Interviewer: The target is glutamine-hydrolyzing NAD(+) synthase from Orbilia oligospora.

Target sequence: MRRFVSVSLNQWAGDWIGNCDRIKESIRRSKAAGASLRVGPELEICGSDCLDSFFEDDLYLHSWEMLGCILADRECHDILLCIGMPVKHGGKRYNSKVFALDGKILLIAPQTVRWSDQNSRDSKYFSLWKKRGITEEYRLPDFLKKAHGTGFVPFGDSSISFLEGRVTLAPEFY

Starting minibinder: HNYSAKDSMKALAEALDLIVDFIQNEGGTEDKTYEIDEETAKEFKSIALKALEKLAPYFKTEVEKAALDVTIQILDKLF

Folding the sequences together gives this model.
Amino acid sequence: MRRFVSVSLNQWAGDWIGNCDRIKESIRRSKAAGASLRVGPELEICGSDCLDSFFEDDLYLHSWEMLGCILADRECHDILLCIGMPVKHGGKRYNSKVFALDGKILLIAPQTVRWSDQNSRDSKYFSLWKKRGITEEYRLPDFLKKAHGTGFVPFGDSSISFLEGRVTLAPEFY
Amino acid sequence: HNYSAKDSMKALAEALDLIVDFIQNEGGTEDKTYEIDEETAKEFKSIALKALEKLAPYFKTEVEKAALDVTIQILDKLF
């Protein structure tokens, strides 16, 4: 059996250390359950109710710092992680999923569609990624670059949606 | 059963997006688990990797090649 786990967390807006500890505990329990993927809730790193703090640069800086702490913790290795956090790219703010494995960020997937119950919150603070089939370089914060070779990761459609876009660009496969 | 590479990649994209979105967006008071049997996972992975081989020449920029490599890593870890 392949097992994937979605975790439920009681994250608190701006409780950086507490939120991080709860994320790490959820990763440990997902590993104990034999999961190969742990999926956290949206915006779990900072809390979903940060409201106008989503406009502040410090929120994004602290989100990256807490992600760095999770990636450095060896107990958070050996499982694919999908971590909810806000990410700025190209002058816009995105409700994003960060995929990571063994201390390394693999890709950043910004939200492309909203569920109906998210529209009032997310539309105030976050954009949707509209460049279907497009991925761009995301330059990592300096303190993370050493672990990532080139210092960038893909940002854009999830890797699967990106591949679907490539099939569309190559019609001779039909 | 007469699937093109396009149909196979669409099914893969939908299945993986559905897994991540369903698990993440169930939002509640409890953890949730999704399971796939080993035979289904192996078949899905095989189809996906064959499609990726056919698509590889269309990934030209450095970031596009990185995204392809990441997709393979994700498939290897999940399935």
């Amino acid at each position: 059996m392949r097992r994937f786990v979605s975790v439920s967390l009681n994250q608190w807006a701006g409780d950086w250390i507490g939120n991080c500890d709860r994320i790490k505990e959820s990763i440990r329990r997902s590993k104990a359950a034999g999961a190969s993927l742990r999926v956290g809730p949206e915006l779990e790193i900072c809390g979903s109710d940060c409201l106008d703090s989503f406009f502040e640069d410090d929120l994004y800086l602290h989100s990256w710092e807490m992600l760095g702490c999770i990636l450095a913790d060896r107990e958070c290795h050996d499982i694919l992680l999908c971590i909810g956090m806000p990410v700025k790219h190209g002058g816009k703010r995105y409700n994003s999923k960060v995929f990571a494995l063994d201390g390394k960020i693999l890709l950043i997937a910004p939200q492309t569609v909203r569920w109906s119950d998210q529209n009032s919150r997310d539309s105030k603070y976050f954009s949707l990624w509209k460049k279907r089939g497009i991925t761009e370089e995301y330059r990592l914060p300096d303190f993370l670059k050493k672990a990532h070779g080139t210092g960038f990761v893909p940002f854009g459609d999830s890797s699967i949606s990106f591949l679907e876009g490539r099939v569309t660009l190559a019609p001779e496969f039909y | 059963h007469n699937y093109s590479a396009k149909d196979s990649m669409k099914a893969l994209a939908e299945a993986l997006d559905l897994i991540v979105d369903f698990i993440q967006n169930e939002g509640g008071t409890e953890d949730k688990t999704y399971e796939i049997d080993e035979e289904t996972a192996k078949e899905f992975k095989s189809i996906a990797l064959k499609a990726l081989e056919k698509l590889a020449p269309y990934f030209k920029t450095e970031v596009e090649k990185a995204a392809l490599d990441v997709t393979i890593q994700i498939l290897d870890k999940l399935f």

All structures and outcomes discussed here are model predictions, untested by experiment.

What does Leu16Ile + Phe79Trp do to the binder?

Designer: Computed binding goes down sharply, so the starting design stays. Binder Leu16 rests against target Ile160, which isoleucine only grazes. Trp79 keeps the backbone hydrogen bond to target Arg2 but loses the packing on target Phe4. Either loss of hydrophobic contact could be responsible.

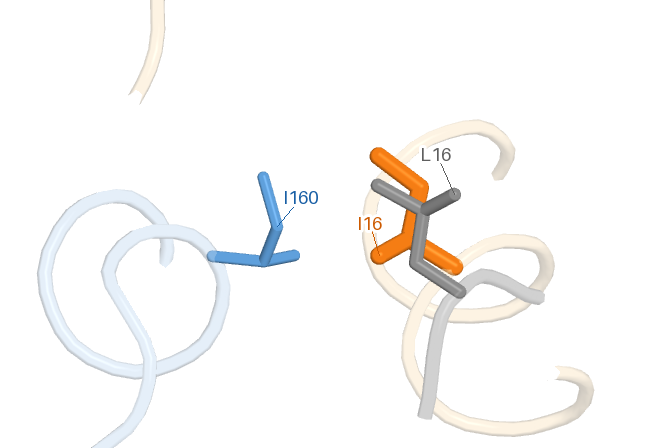
Leu16Ile beside target Ile160, with the old side chain gray, the new one orange and the target's residues blue. These views use one predicted model apiece and draw its polar contacts as dashes; the text goes by what most predictions agree on, which may be fewer bonds.

Interviewer: How about Gln24Arg + Ile36Lys?

Designer: That pair is predicted to be very damaging. Binder Gln24 originally touches target Val39 and hydrogen-bonds to the target's Gly40 backbone, while binder Ile36 covers target Phe4. The candidate cannot be placed reliably, so a poor fit of positive charges against hydrophobic residues is only an inference.

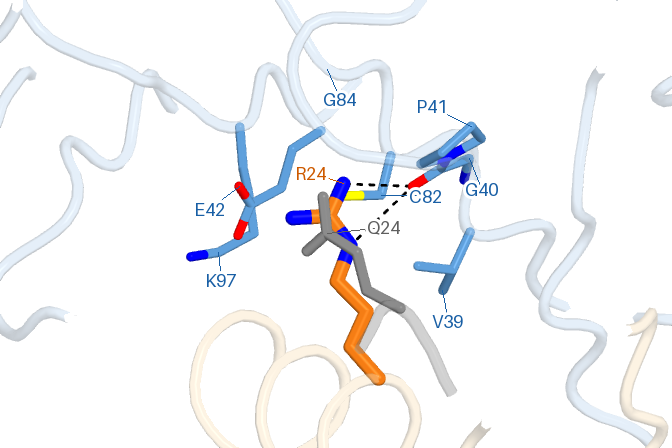
Gln24Arg among target Val39, Gly40, Glu42 and Lys97.

Interviewer: And Lys6Glu + Ile36Glu?

Designer: It comes out behind in the prediction. Binder position 6 lets go of target Tyr174. Glu36 still pairs with the backbone of target Arg2 but no longer covers target Phe4. Both candidates with a charge at 36 fare poorly, suggesting a need for a hydrophobic side chain, though neither isolates it.

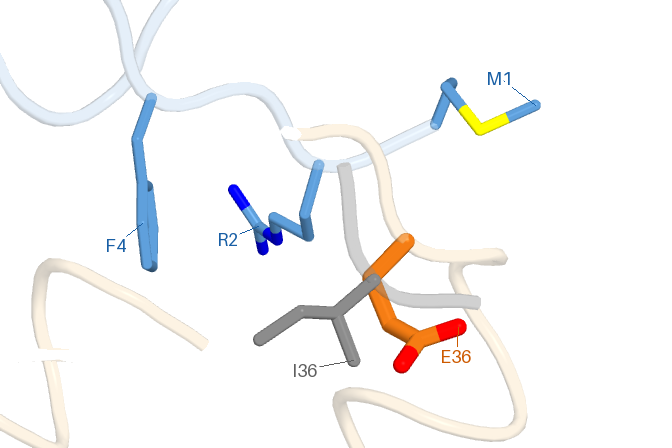
Ile36Glu near target Met1, Arg2 and Phe4.

Interviewer: What happens with Lys6Arg + Glu30Asp + Gln73Lys?

Designer: They are predicted to be tolerated, without gain, and are not kept. Arg6 preserves the contact with target Tyr174, Asp30 skims target Ser6 and Ser8, and Lys73 leans more fully on target Leu106. The first two conserve charge, which may limit their effect.

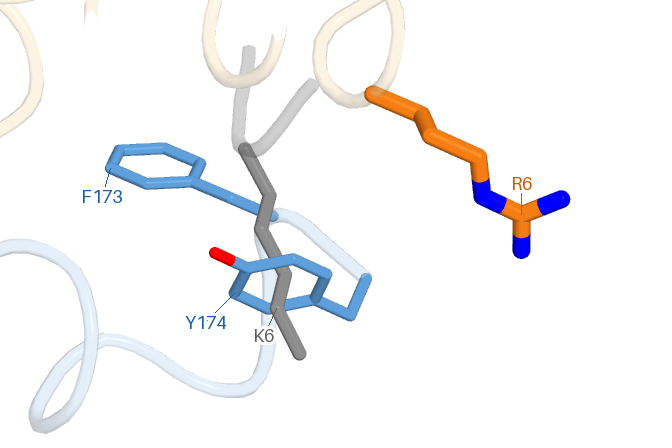
Lys6Arg beside target Phe173 and Tyr174, with the old binder laid onto the new pose.

Interviewer: What about Val20Pro + Gln24Glu + Gly28Ala?

Designer: Computed binding is about level, so the starting design stands. Pro20 gives up most of valine's packing against target Lys97 and Phe99. Glu24 forms a salt bridge with that lysine but also approaches the like-charged target Glu42. Ala28 retains the backbone bond to target Ser8. Gains and losses may cancel.

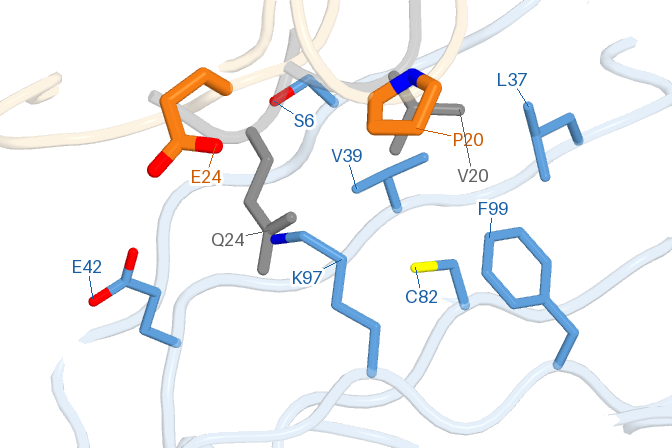
Gln24Glu and Val20Pro around target Val39, Glu42, Lys97 and Phe99.

Interviewer: How does Gly28Gln + Val70Leu + Ile74Trp fare?

Designer: Computed binding goes down. Gln28 adds hydrogen bonds to target Ser6, and Trp74 reaches beyond target Leu80 to Phe99, Ala100, Leu101 and Leu106. However, the binder shifts, position 70 leaves target Leu106 and Leu107, and binder Glu38 loses its salt bridge to target Arg2. The added bulk may displace more than it contributes.

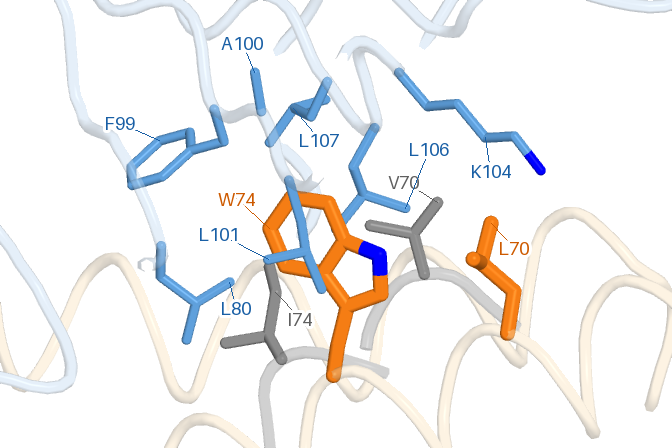
Ile74Trp and Val70Leu with target Leu80, Phe99, Leu101, Leu106 and Leu107.

Interviewer: And Ile23Gln + Thr29His?

Designer: The prediction is essentially unchanged, and neither is retained. Binder position 23 trades packing on target Phe4 and Val39 for a hydrogen bond to target Ser6, plausibly an even exchange. His29, like threonine, only brushes target Ser8.

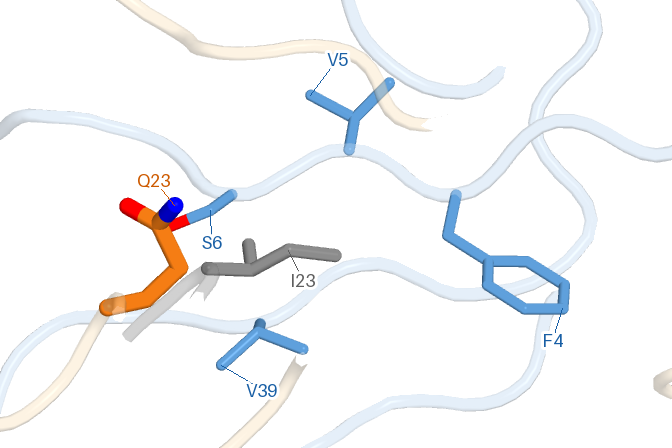
Ile23Gln beside target Phe4, Val5, Ser6 and Val39.

Interviewer: What comes of Glu35Asp + Leu78Ile?

Designer: This candidate comes out ahead in the prediction and becomes the best design so far. The shorter Asp35 keeps the salt bridge to target Arg3. Ile78 stays against target Phe4 and Leu80, leaves target Leu37, and gains a hydrogen bond from its backbone to target Ser36. Binder Ala41 and Ala66 also gain contacts. The binder may sit more snugly, but neither substitution can be credited alone.

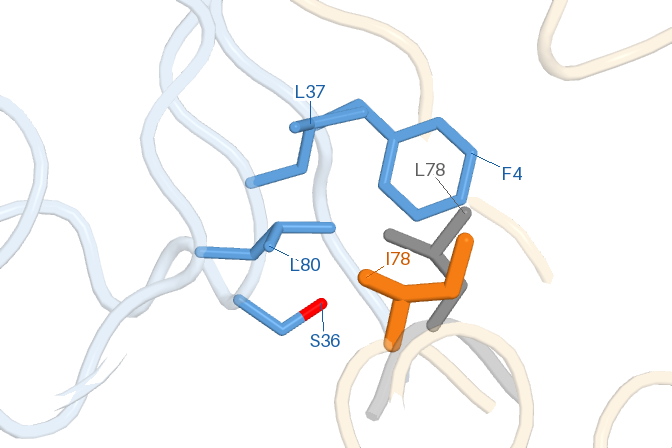
Leu78Ile among target Phe4, Ser36, Leu37 and Leu80.

Interviewer: From there, what does Asp31Met + Lys54Pro + Ile78Arg do?

Designer: It falls far behind in the prediction, and no dependable arrangement emerges. Met31 removes the charge that pairs with target Arg29, and Arg78 puts a charge where isoleucine meets target Phe4 and Leu80. Binder Lys54 has no stable target contact, but proline could disrupt its helix. Any of these might contribute.

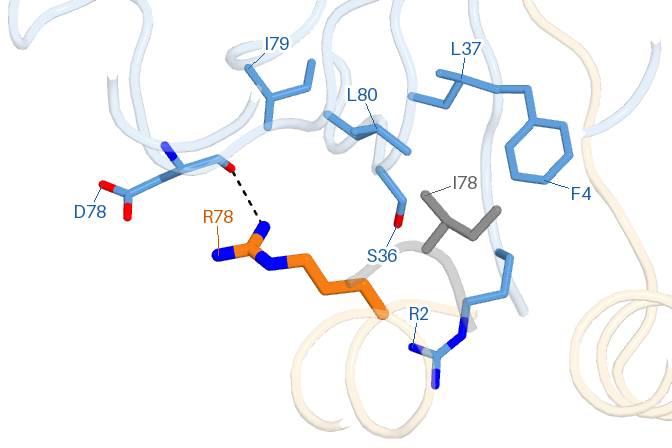
Ile78Arg near target Phe4, Ser36, Leu37 and Leu80.

Interviewer: What about Gln24Val + Glu30Val + Glu64Gln?

Designer: Computed binding drops steeply. Beforehand, binder Gln24 lies against target Trp115, binder Glu30 is peripheral, and binder Glu64 forms a salt bridge with target Arg166. Neutral glutamine cannot keep that bridge, a possible cost, but the new placement is too uncertain to interpret.

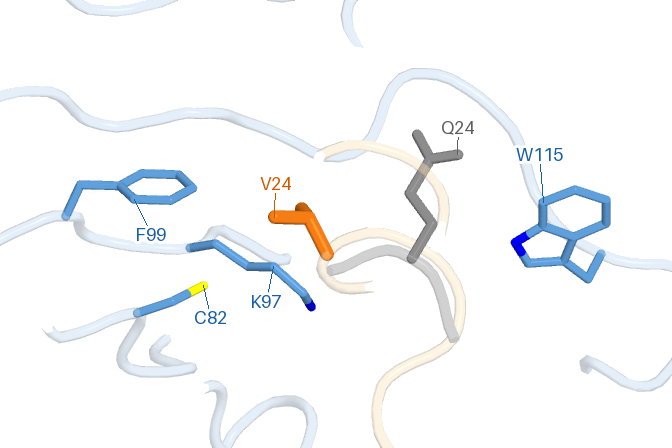
Gln24Val with target Cys82, Lys97, Phe99 and Trp115.

Interviewer: And Gln24Phe + Thr29Lys + Lys32Ala?

Designer: The set is predicted to be advantageous, and all three carry forward. Position 24 moves from target Trp115 onto target Lys97 and Ala109, where a ring may cover nonpolar surface better than arginine, glutamate or valine would. Lys29 makes only glancing contacts. Ala32 keeps the backbone pairing with target Ser6, which needs no long side chain. The binder's loop also gains backbone bonds to that serine, while binder Asp31 loses its salt bridge.

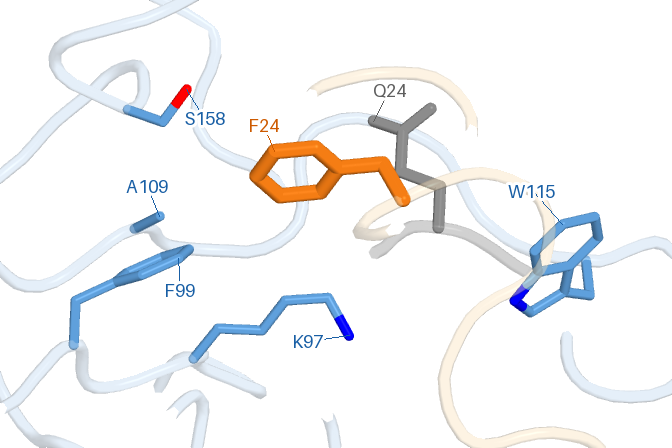
Gln24Phe among target Lys97, Phe99, Ala109, Trp115 and Ser158.

Interviewer: How does Ile23Phe + Lys77Asn compare?

Designer: It is predicted to be severely damaging. Phe23 still meets target Leu37 and Phe99, exchanging target Lys97 for Val39. Asn77 keeps target Leu101 but loses lysine's salt bridge and hydrogen bond to target Asp78, and binder Tyr34 comes off target Phe4. Those losses, or crowding by the ring, could explain the drop.

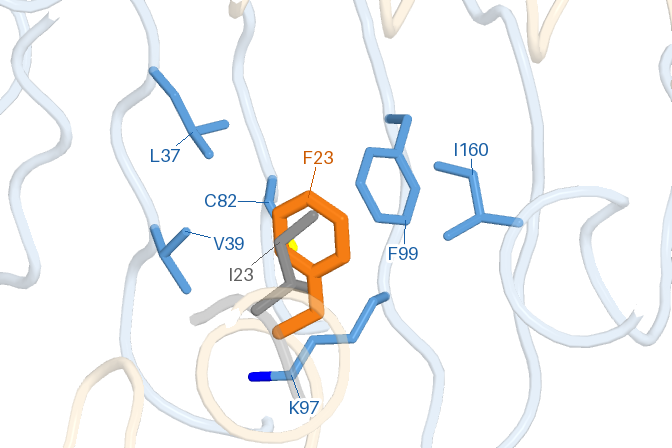
Ile23Phe beside target Leu37, Val39, Lys97 and Phe99.

Interviewer: What happens with Thr33Met + Val70His + Gln73Met?

Designer: They are predicted to be tolerated, leaving the best design so far unchanged. Met33 lies on target Arg3 as threonine does. His70 holds target Leu106 and Leu107 and adds a hydrogen bond to the former's backbone, while Met73 settles against the same leucine. The extra contacts bring no evident benefit.

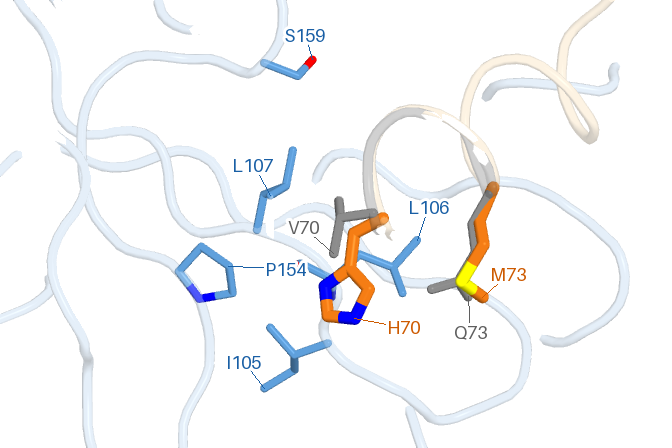
Val70His and Gln73Met near target Leu106, Leu107 and Pro154.

Interviewer: And Asp31Asn + Val70Ile?

Designer: Here computed binding goes down. Asn31 keeps the hydrogen bond to the backbone of target Ser8 but loses the one to its side chain. Ile70 retains both target leucines and reaches target Pro154, while binder Val63 loses that proline and target Phe152. The larger residue may gain contact at its neighbor's expense.

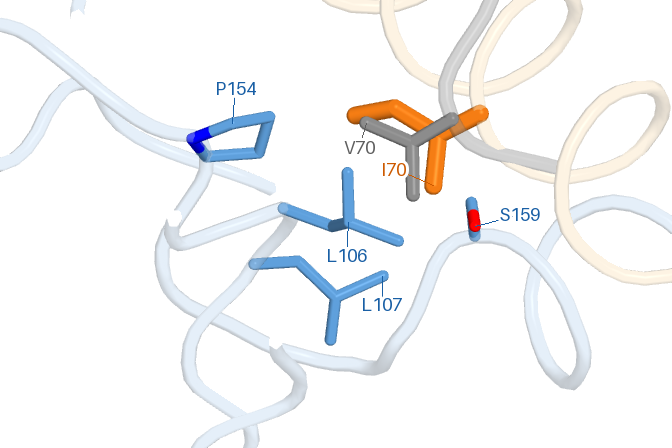
Val70Ile with target Leu106, Leu107, Pro154 and Ser159.

Interviewer: What does Ala41Gly + Phe59Arg give?

Designer: A candidate that comes out behind in the prediction. Gly41 loses alanine's contact with target Arg2 and may loosen its helix. Arg59 forms a salt bridge with target Glu164 but abandons the ring's packing on target Phe162, Leu163 and Arg166, which may be worth more.

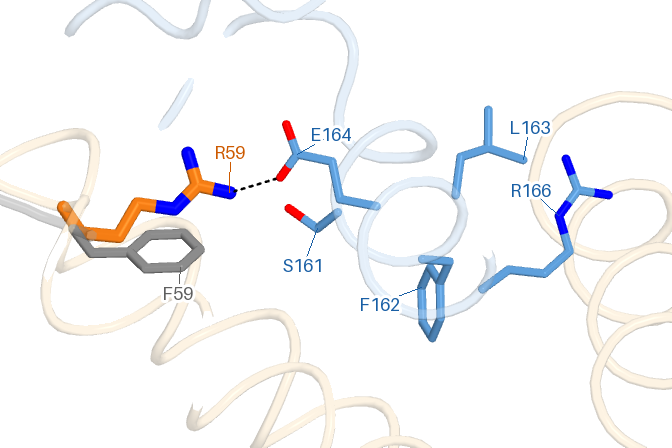
Phe59Arg among target Phe162, Leu163, Glu164 and Arg166.

Interviewer: How about Leu18Phe + Val20Lys + Ala51Gln?

Designer: Computed binding goes up, making this the best design so far. Where binder Val20 touches target Ile160, lysine lies along target Ser161 and forms a salt bridge with target Glu164. Position 18 has no stable target contact before or after, and Gln51 just grazes target Val167 and Ala170. The charge pair is a plausible reason, though it is not isolated.

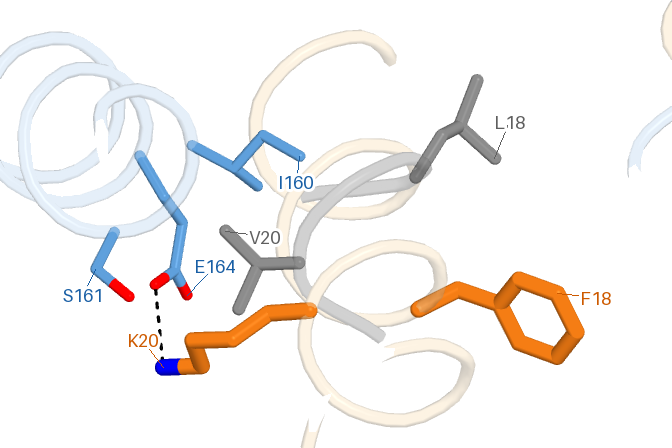
Val20Lys and Leu18Phe with target Ile160, Ser161 and Glu164.

Interviewer: And Asp17Lys + Ile23Thr + Ala32Leu?

Designer: That combination is predicted to be damaging and is dropped. Lys17 removes a like-charge pairing with target Glu164 but hardly reaches it. Thr23 keeps target Phe99 and swaps target Leu37 for Val39 and Cys82, while Leu32 preserves the backbone pairing with target Ser6. Threonine may suit those nonpolar neighbors poorly, but polar glutamine is tolerated at 23 earlier, so the cause is unclear.

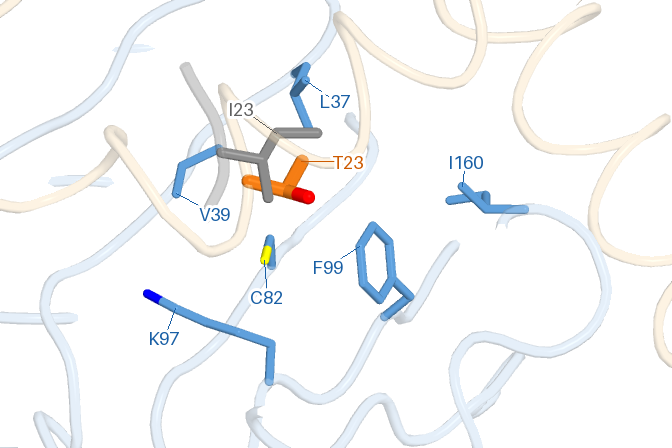
Ile23Thr near target Leu37, Val39, Cys82 and Phe99.

Interviewer: Which design is best overall?

Designer: The one carrying Leu18Phe + Val20Lys + Gln24Phe + Thr29Lys + Lys32Ala + Glu35Asp + Ala51Gln + Leu78Ile. It comes out far ahead of the start in the prediction, with a confidently modelled interface.

Final sequence: HNYSAKDSMKALAEALDFIKDFIFNEGGKEDATYDIDEETAKEFKSIALKQLEKLAPYFKTEVEKAALDVTIQILDKIF

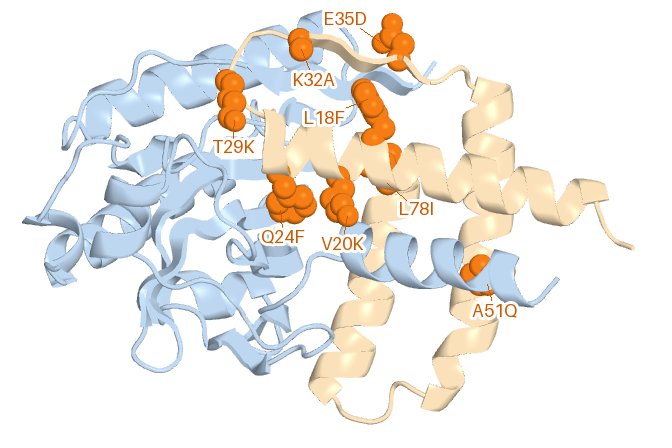
The final complex, with the target pale blue, the binder pale orange and side chains that differ from the start as orange spheres.

Interviewer: What does this target want from a binder?

Designer: The predictions favor a binder strand whose positions 32, 34 and 36 pair with the backbone of target Ser6, Phe4 and Arg2, with an acid at 35 facing target Arg3. They favor hydrophobic side chains at 36 and 78 over target Phe4, isoleucine at 23 and an aromatic ring at 24 around target Phe99, and phenylalanine at 59 against target Phe162. Polar support comes from binder Lys20 opposite target Glu164 and binder Asp31 at target Ser8. Position 70 accepts valine or histidine against target Leu106 and Leu107.

They disfavor candidates with a charge at 36, arginine at 59 or 78, leucine or isoleucine at 70, or neutral replacements for binder Asp31, Glu64 or Lys77. Because the substitutions come in groups, each preference is an inference. Added contacts alone are a poor guide, since a larger side chain can arrive with losses elsewhere in the interface.